# Designing an antibody Fv against Fumarase D

Our target is Fumarase D: MGNRTKEDELYREMCRVVGKVVLEMRDLGQEPKHIVIAGVLRTALANKRIQRSELEKQAMETVINALVK

Our starting binder, with heavy (HC) and light (LC) chains each numbered sequentially, is: VH: EVQLQQSGAELVRPGASVKLSCTASGFTFTKYFMHWVKQRPEQGLEWIGRIRPSDGSTRYAPKFQDKATITADTSSNTAYLQLSSLTSEDTAVYYCTRMGPGKSSDHFYWGQGTTLTVSS VL: DIQMTQTTSSLSASLGDRVTISCRASQDIADILNWYQQKPDGTVKLLIYYASSLQSGVPSRFSGSGSGTDYSLTISNLEQEDIATYFCQQFVSYPLTFGGGTKVEIK

Folding the sequences together gives this model.
């Protein structure tokens, strides 16, 4: 039960992160290709000034790995 | 066929305001973002901000937040840059550019530039 | 803010030379970078988008390369019409930022 709850939390966070990135990409005029989405996420993780929860970091990394393949 | 036609050169006095224009043709104006860029001699290019013409939303670089106002008129396919409280530091060439979520290779066009001279 | 640095402000080369212009970002920008050419009359056009993709109508002697923080524009066979100032620009995050430019002149 706890592992499924955490998997559900991660999945929802991944959806939130992708949605946010895609909307921000349109705001920046970037192409909505999967490799560009991954690049934007990688660049955001490189910003050391932003404090992120471990769940958000994990979600971002998981999305990057899923899109780069 | 894509064209961004900018208004003519301006000579203005310190303390005044000026409104520069950029008229678009050859593409669907509301599908793209219109950006403004400042170029001073010897100082390179500085991004001022941008507007999404479809809903009027704007974004500015922090240093231009209190200097620049960007607007758009979708009925005339024209973007505007208003600069207030002009000083000699505002003397520059100003470019409008189209950047946006278009197809991969067809979305980065520049206008011809407008020279603004602020002089007493 | 992401700082873009072009350490060479001007360079002189002979017709036919291979010219390489460098651009460095203050953090990883994941190839989300443009190269622009500004002619002496002020006309600006895009040469390279997404670090290495050649814009339509741009001669094949222009190419872009690099990754992460380090990027380059190469002109493989310098021609008279290539006298210009070349700028890199990141468009990964606001505020959008440009390199200081590299002016190319003929010896």
């Amino acid at each position: 039960m706890g592992n499924r709850t955490k998997e559900d939390e991660l999945y929802r966070e991944m959806c939130r992160v992708v949605g946010k990135v895609v909307l921000e990409m349109r705001d920046l005029g970037q192409e909505p290709k999967h490799i560009v989405i991954a690049g934007v996420l990688r660049t955001a993780l490189a910003n050391k000034r932003i404090q992120r929860s471990e769940l958000e970091k994990q979600a971002m990394e998981t999305v990057i790995n899923a899109l780069v393949k | 066929e894509v064209q961004l036609q900018q208004s003519g050169a301006e000579l203005v006095r310190p303390g005044a305001s000026v409104k520069l224009s950029c008229t678009a043709s050859g593409f669907t104006f509301t599908k793209y973002f219109m950006h403004w860029v400042k170029q001073r001699p010897e100082q390179g290019l500085e991004w001022i901000g941008r507007i999404r013409p479809s809903d009027g939303s704007t974004r500015y670089a922090p240093k231009f937040q209190d200097k620049a106002t960007i607007t758009a008129d979708t009925s005339s396919n024209t973007a505007y840059l208003q600069l207030s409280s002009l000083t000699s530091e505002d003397t520059a060439v100003y470019y409008c550019t189209r950047m946006g979520p278009g197809k991969s290779s067809d979305h980065f066009y520049w206008g011809q530039g407008t020279t603004l001279t602020v002089s007493s | 803010d992401i700082q873009m640095t072009q350490t060479t402000s001007s360079l002189s080369a002979s017709l036919g030379d291979r010219v390489t212009i460098s651009c460095r970002a203050s953090q990883d920008i994941a190839d989300i970078l443009n190269w622009y050419q500004q002619k002496p009359d002020g006309t600006v056009k895009l040469l390279i988008y997404y670090a290495s993709s050649l814009q339509s109508g741009v001669p094949s002697r222009f190419s872009g390369s690099g990754s992460g923080t380090d990027y380059s524009l190469t002109i493989s066979n310098l021609e008279q019409e290539d006298i210009a100032t070349y700028f890199c620009q990141q468009f990964v995050s606001y505020p959008l930022t440009f390199g200081g430019g590299t002016k190319v002149e003929i010896k």

Every structure and binding effect here is computed, not measured.

## Variant 1

We begin with HC G100N, LC D28N and LC F91L. HC Gly100 grazes target Gly29, LC Asp28 salt-bridges target Arg42, and LC Phe91 lies against target Gln30. The variant is predicted to underperform its parent, the starting design, which we keep. No reliable pose emerges; the lost charge is one possible cause.

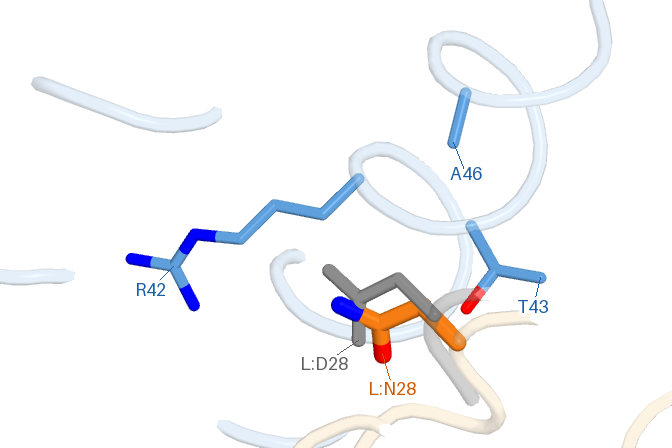
LC D28N near target Arg42, Thr43 and Ala46, with the old side chain gray, the new orange and the target blue. Each close-up shows one of several predicted models, with close polar atoms joined by dashes; the text follows the consensus of the predictions, so the two can differ.

## Variant 2

Now look at HC F33L, replacing a CDR-H1 ring that rests on target Arg26 and Asp27. The predicted call: it enhances binding. Leucine meets target Leu28 and Gly29 instead, so a smaller side chain may sit better at this helix end. This becomes the parent.

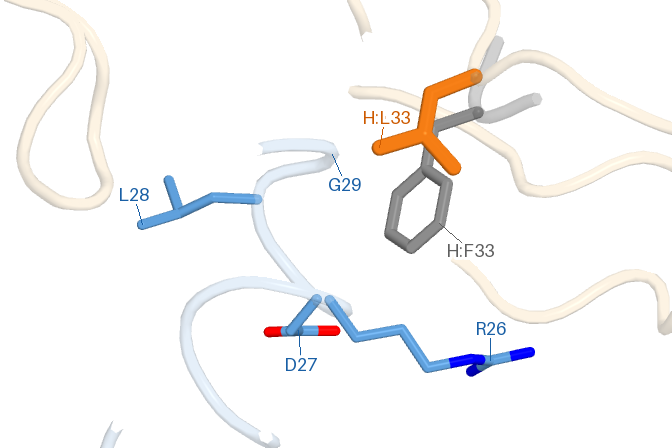
HC F33L beside target Arg26 through Gly29.

## Variant 3

LC D28A removes the carboxylate paired with target Arg42. The modelled binder holds the target less firmly, so we drop the edit. Its pose is uncertain, but alanine cannot form the salt bridge, which probably matters.

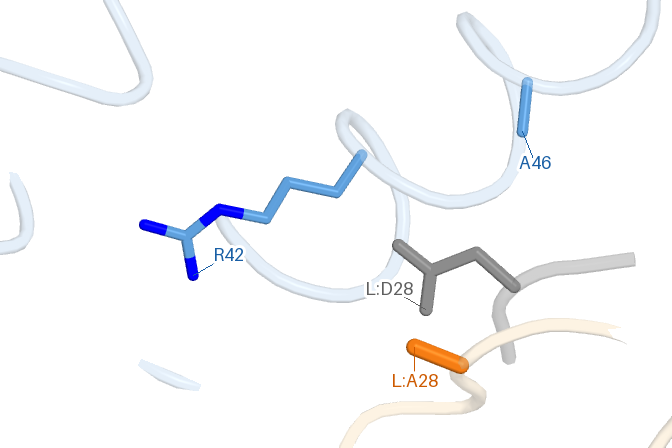
LC D28A near target Arg42 and Ala46.

## Variant 4

LC L96V shortens a side chain that just reaches target Leu28. Predicted affinity falls, and the parent stays. Valine keeps that faint contact, but HC Arg50 and HC Arg52 lose hydrogen bonds to the target backbone. Those losses may outweigh the gains, which include a salt bridge to target Asp27.

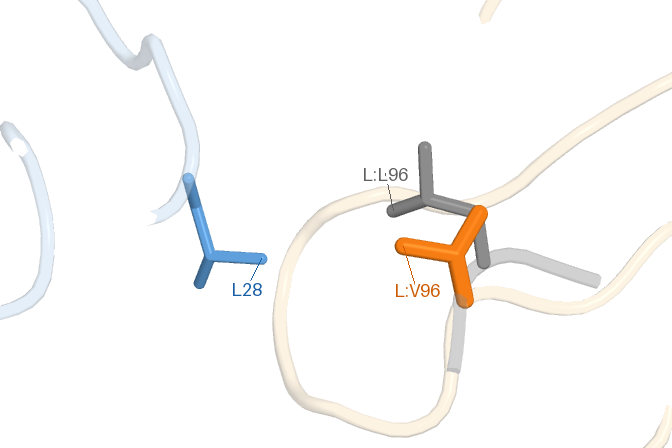
LC L96V beside target Leu28.

## Variant 5

Next come HC L33I, R52N and P101Y. The leucine touches target Leu28 and Gly29, the arginine hydrogen-bonds to target Arg26's backbone, and the proline meets target Glu31. Modelled in complex, this is seemingly a stronger binder, and we carry all three forward.

Isoleucine now contacts target Asp27 and tyrosine reaches target Pro32, while asparagine has no steady partner. LC Tyr94 gains a hydrogen bond to target Asp27. Removing a positive charge near target Arg26 may help, but we cannot credit any single edit.

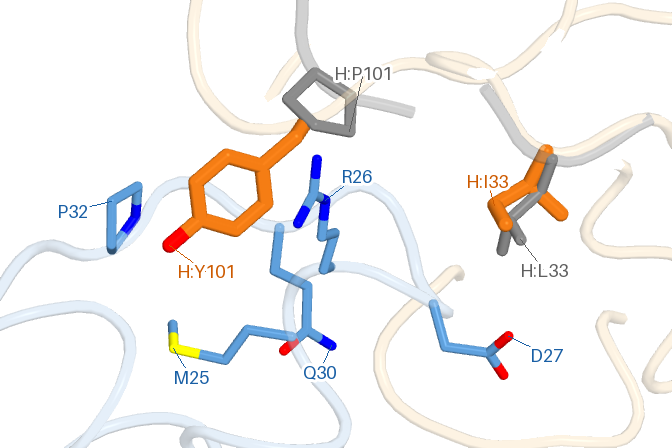
HC P101Y and L33I near target Arg26, Asp27 and Pro32, with the old binder overlaid on the new pose.

## Variant 6

LC Y50H replaces a CDR-L2 tyrosine that lies against target Glu31 and Val36 and hydrogen-bonds to the glutamate's backbone. Checked in silico, it looks like a large downgrade, and we discard it. No dependable pose results; histidine may be too short to do both jobs.

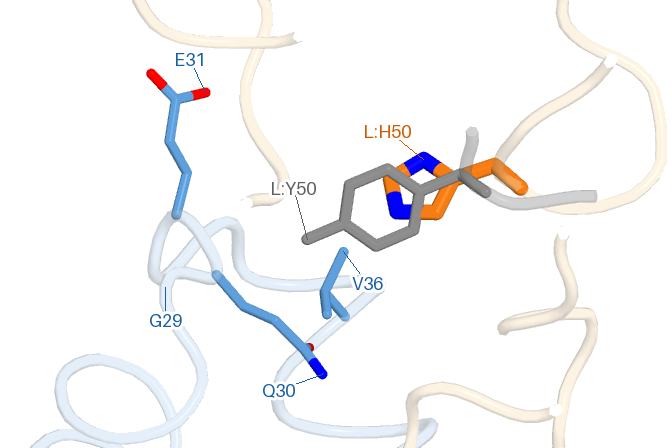
LC Y50H near target Glu31 and Val36.

## Variant 7

Take HC K103R with LC A30G, Y49F and Y94F. HC Lys103 and LC Tyr49 have no steady contacts, LC Ala30 sits on target Gly39, and LC Tyr94 hydrogen-bonds to target Asp27. This binder is predicted to underperform the parent, which stays. Phenylalanine keeps the packing without the hydrogen bonds, and glycine only skims the helix. Either loss could contribute.

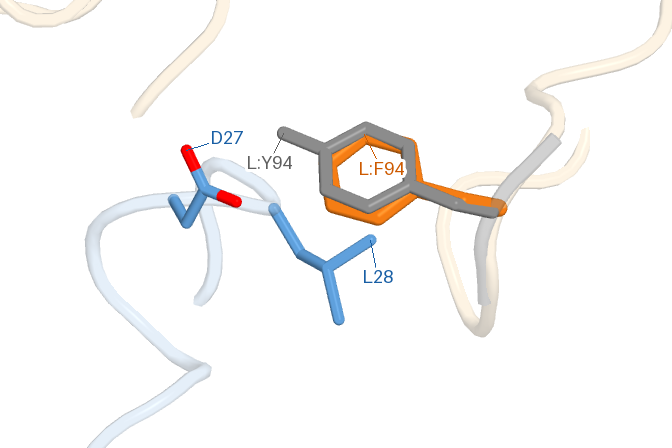
LC Y94F beside target Asp27 and Leu28.

## Variant 8

Consider HC Y101H with LC Y50E and V92L. The old residues cover, respectively, target Pro32, Glu31 with Val36, and Val40 with Thr43. The prediction is sharply reduced binding, so we keep the parent. The pose is unresolved, though placing a carboxylate near target Glu31 could cause repulsion.

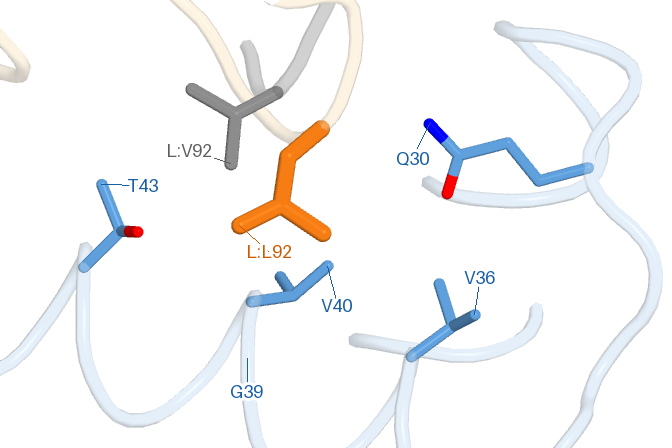
LC V92L near target Gln30, Val40 and Thr43.

## Variant 9

Here we have HC R59Y, K103H and S104E, plus LC S93I. HC Arg59 brushes target Glu24, LC Ser93 brushes target Leu28, and the others lack steady contacts. In the model, the binder grips less firmly, so the parent stands. Histidine reaches target Glu31, while LC Tyr94 loses a hydrogen bond to target Asp27, suggesting an indirect cost.

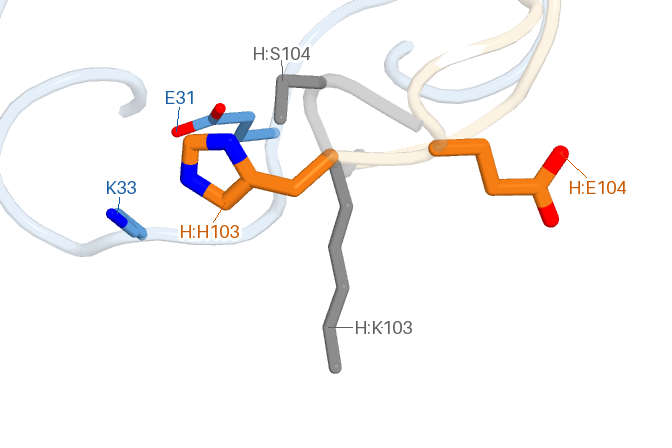
HC K103H and S104E near target Glu31 and Lys33.

## Variant 10

LC V92F changes a CDR-L3 valine that nestles against target Val40 and Thr43, its backbone hydrogen-bonded to target Gln30. Computed affinity falls steeply, and we leave the edit behind. Lacking a trustworthy pose, we can only infer that the ring is too bulky.

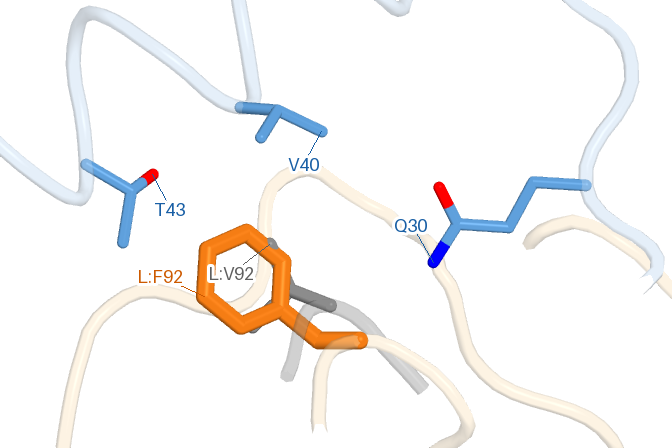
LC V92F near target Gln30, Val40 and Thr43.

## Variant 11

LC A30Q lengthens the side chain resting on target Gly39. As modelled, this is seemingly a much weaker binder, so the parent remains. Its placement is uncertain, but a glycine lets the target helix approach closely, probably leaving room for little beyond a methyl group.

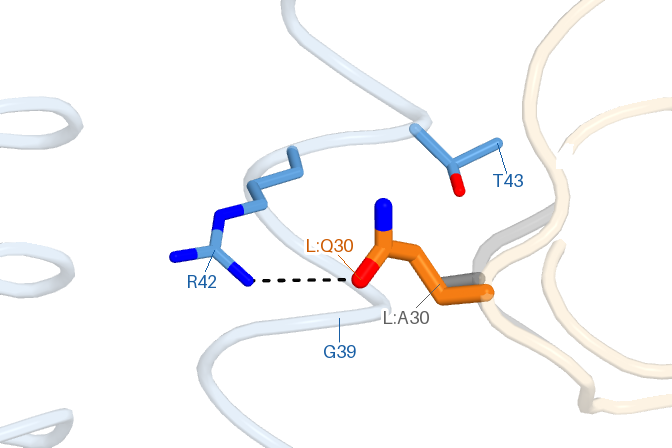
LC A30Q near target Gly39, Arg42 and Thr43.

## Variant 12

Now take HC R59Y and Y101W with LC Y50V. The arginine grazes target Glu24, the HC tyrosine meets target Pro32, and the LC tyrosine covers target Glu31 and Val36. In silico, this looks like a major downgrade, and we keep none of it. No clear pose forms; losing LC Tyr50 is again a plausible cause.

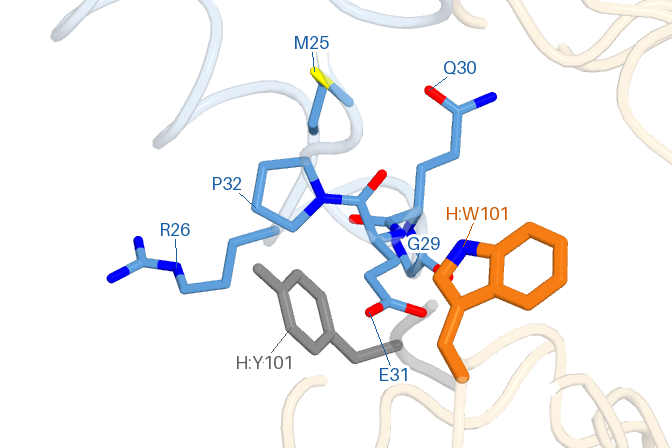
HC Y101W near target Arg26, Glu31 and Pro32.

## Variant 13

LC Y50N, alone, puts an amide in place of the ring on target Glu31 and Val36. The variant is predicted to fall far short of the parent, which stays. The geometry is unsettled, but hydrogen-bonding ability apparently cannot replace tyrosine's reach and surface.

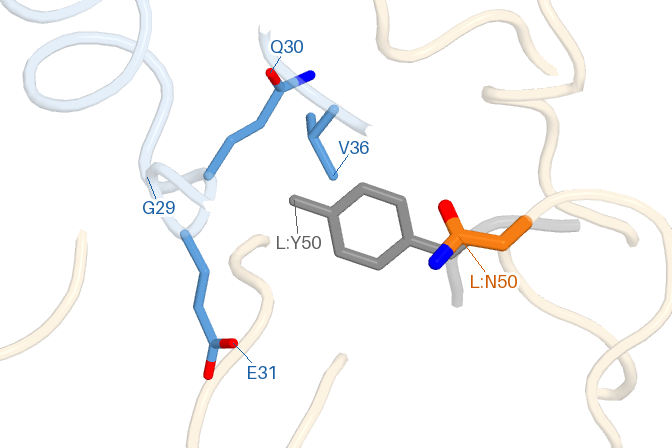
LC Y50N near target Glu31 and Val36.

## Variant 14

Look next at HC Y101P and K103E with LC I32V and Y94F. HC Tyr101 meets target Pro32, HC Lys103 has no steady partner, LC Ile32 skims target Gln30, Val36 and Val40, and LC Tyr94 hydrogen-bonds to target Asp27. The predicted call is greatly reduced binding, so the parent holds.

Proline lies against target Gly29 and Gln30, glutamate finds no partner, valine brushes only target Gln30, and phenylalanine forfeits the hydrogen bonds. Several losses may add up.

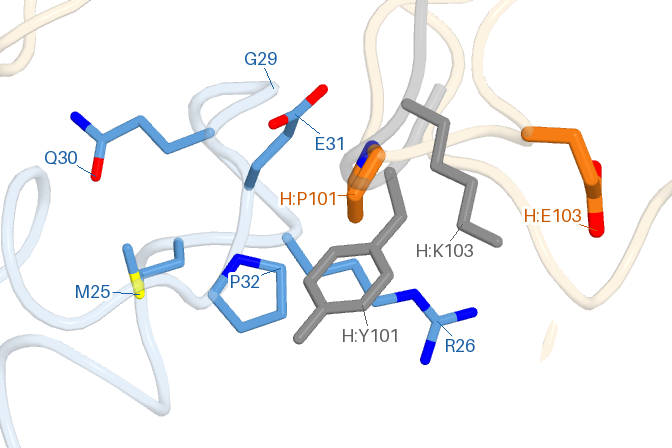
HC Y101P and K103E near target Gly29, Gln30 and Pro32.

## Variant 15

HC S104I joins LC Y50Q and V92Y. The serine lacks steady contacts, the tyrosine covers target Glu31 and Val36, and the valine meets target Val40 and Thr43. The binder is expected to hold far less firmly, and we set it aside. It cannot be placed reliably, but both LC positions have already proved sensitive to single edits.

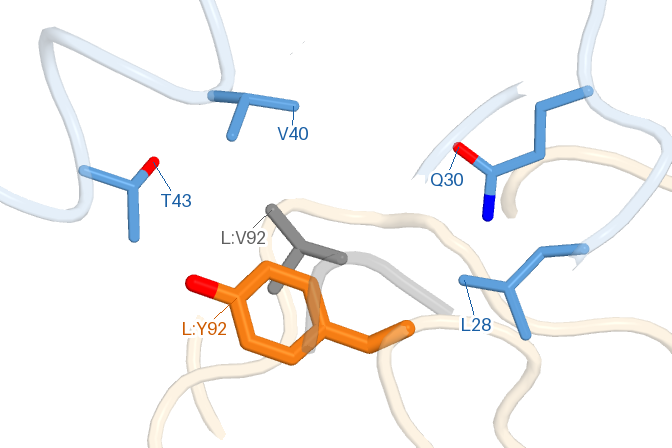
LC V92Y near target Gln30, Val40 and Thr43.

## Variant 16

LC D28Y, V92T and Y94H alter the partners of target Arg42, Val40 and Asp27, respectively. Predicted affinity drops, so we retain the parent. The new tyrosine hydrogen-bonds to target Arg42 without pairing charges, threonine loses target Val40, and histidine loses target Asp27. A new salt bridge from HC Arg59 to target Glu24 apparently cannot compensate.

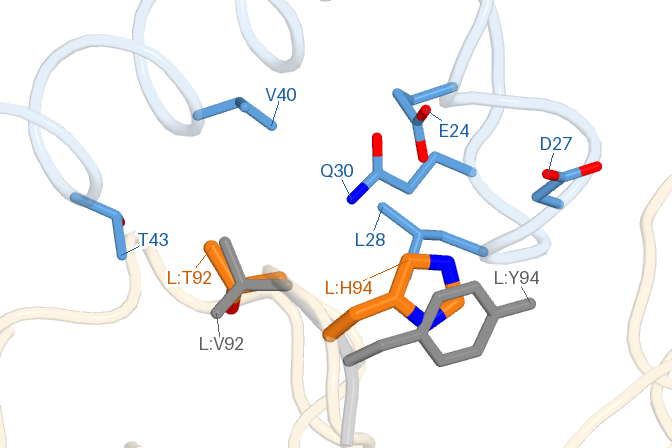
LC V92T and Y94H near target Asp27, Leu28, Val40 and Thr43.

## Variant 17

HC H35R comes with LC D28N, Y50G and F91M. The histidine grazes target Asp27, the aspartate pairs with target Arg42, and the two rings cover target Gly29 through Glu31 and Val36. Modelled with the target, this seems a far weaker binder, and the parent stays. There is no convincing pose; removing two rings and a salt bridge probably costs too much.

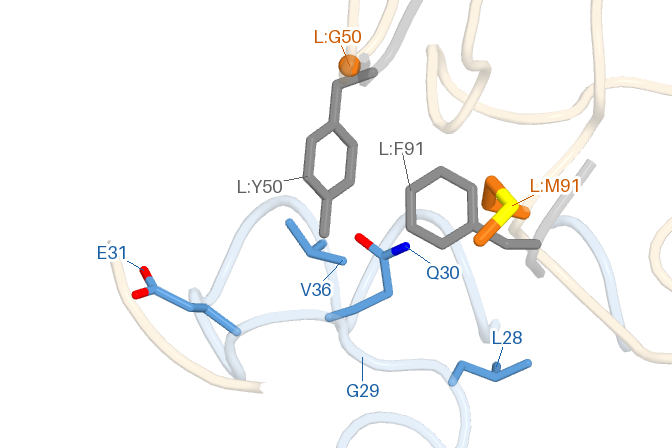
LC F91M and Y50G near target Gly29, Gln30, Glu31 and Val36.

## Variant 18

Consider HC I33A, N52R and Y101P with LC S53N. The isoleucine touches target Asp27 and the tyrosine target Pro32; the other two lack steady contacts. Checked in silico, it looks like an upgrade, and we keep all four.

Alanine still touches target Asp27, arginine salt-bridges it, and HC His35 gains a hydrogen bond to its backbone. Proline meets target Arg26, while LC Asn53 has no steady partner. LC Tyr94 lets go of target Asp27, so the HC may be taking over that job.

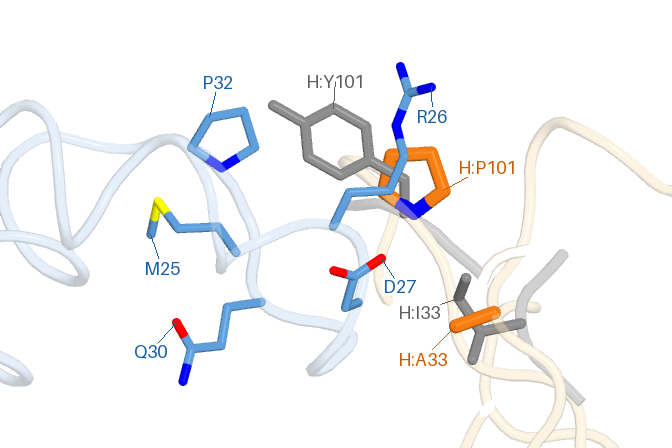
HC Y101P and I33A near target Arg26, Asp27 and Pro32.

## What the target wants

Variant 18 is our best design, predicted to bind far better than the start: VH: EVQLQQSGAELVRPGASVKLSCTASGFTFTKYAMHWVKQRPEQGLEWIGRIRPSDGSTRYAPKFQDKATITADTSSNTAYLQLSSLTSEDTAVYYCTRMGPGKSSDHFYWGQGTTLTVSS VL: DIQMTQTTSSLSASLGDRVTISCRASQDIADILNWYQQKPDGTVKLLIYYASNLQSGVPSRFSGSGSGTDYSLTISNLEQEDIATYFCQQFVSYPLTFGGGTKVEIK

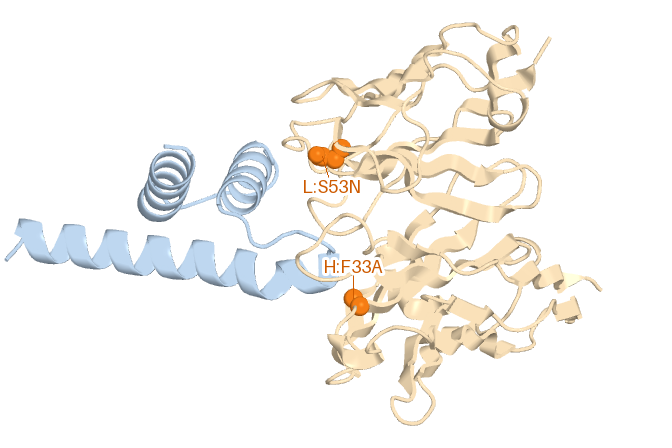
The final complex, with the target pale blue, the binder pale orange and side chains that differ from the start as orange spheres.

Because HC Arg52 and HC Pro101 have returned, only HC F33A and LC S53N separate it from the start. Its modelled interface is moderately confident.

On the HC, the predictions favor surrounding target Asp27 with positive charges and hydrogen-bond donors: HC Arg50, HC Arg52 and HC His35. They also favor an aliphatic residue smaller than phenylalanine at HC position 33, although only leucine is tested alone.

On the LC, they favor acidic LC Asp28 opposite target Arg42, tiny LC Ala30 against target Gly39, and compact, hydrophobic LC Val92 against target Val40 and Thr43. Aromatic rings cover much of the rest: LC Tyr50 on target Glu31 and Val36, LC Phe91 on target Gly29 and Gln30, and LC Tyr94, alongside LC Leu96, on target Leu28. The case for LC Phe91 and LC Tyr94 is less direct, since they change only in combinations.

The predictions argue against removing the charge of LC Asp28 or shortening LC Leu96, and most strongly against replacing LC Tyr50 or adding bulk at LC positions 30 and 92.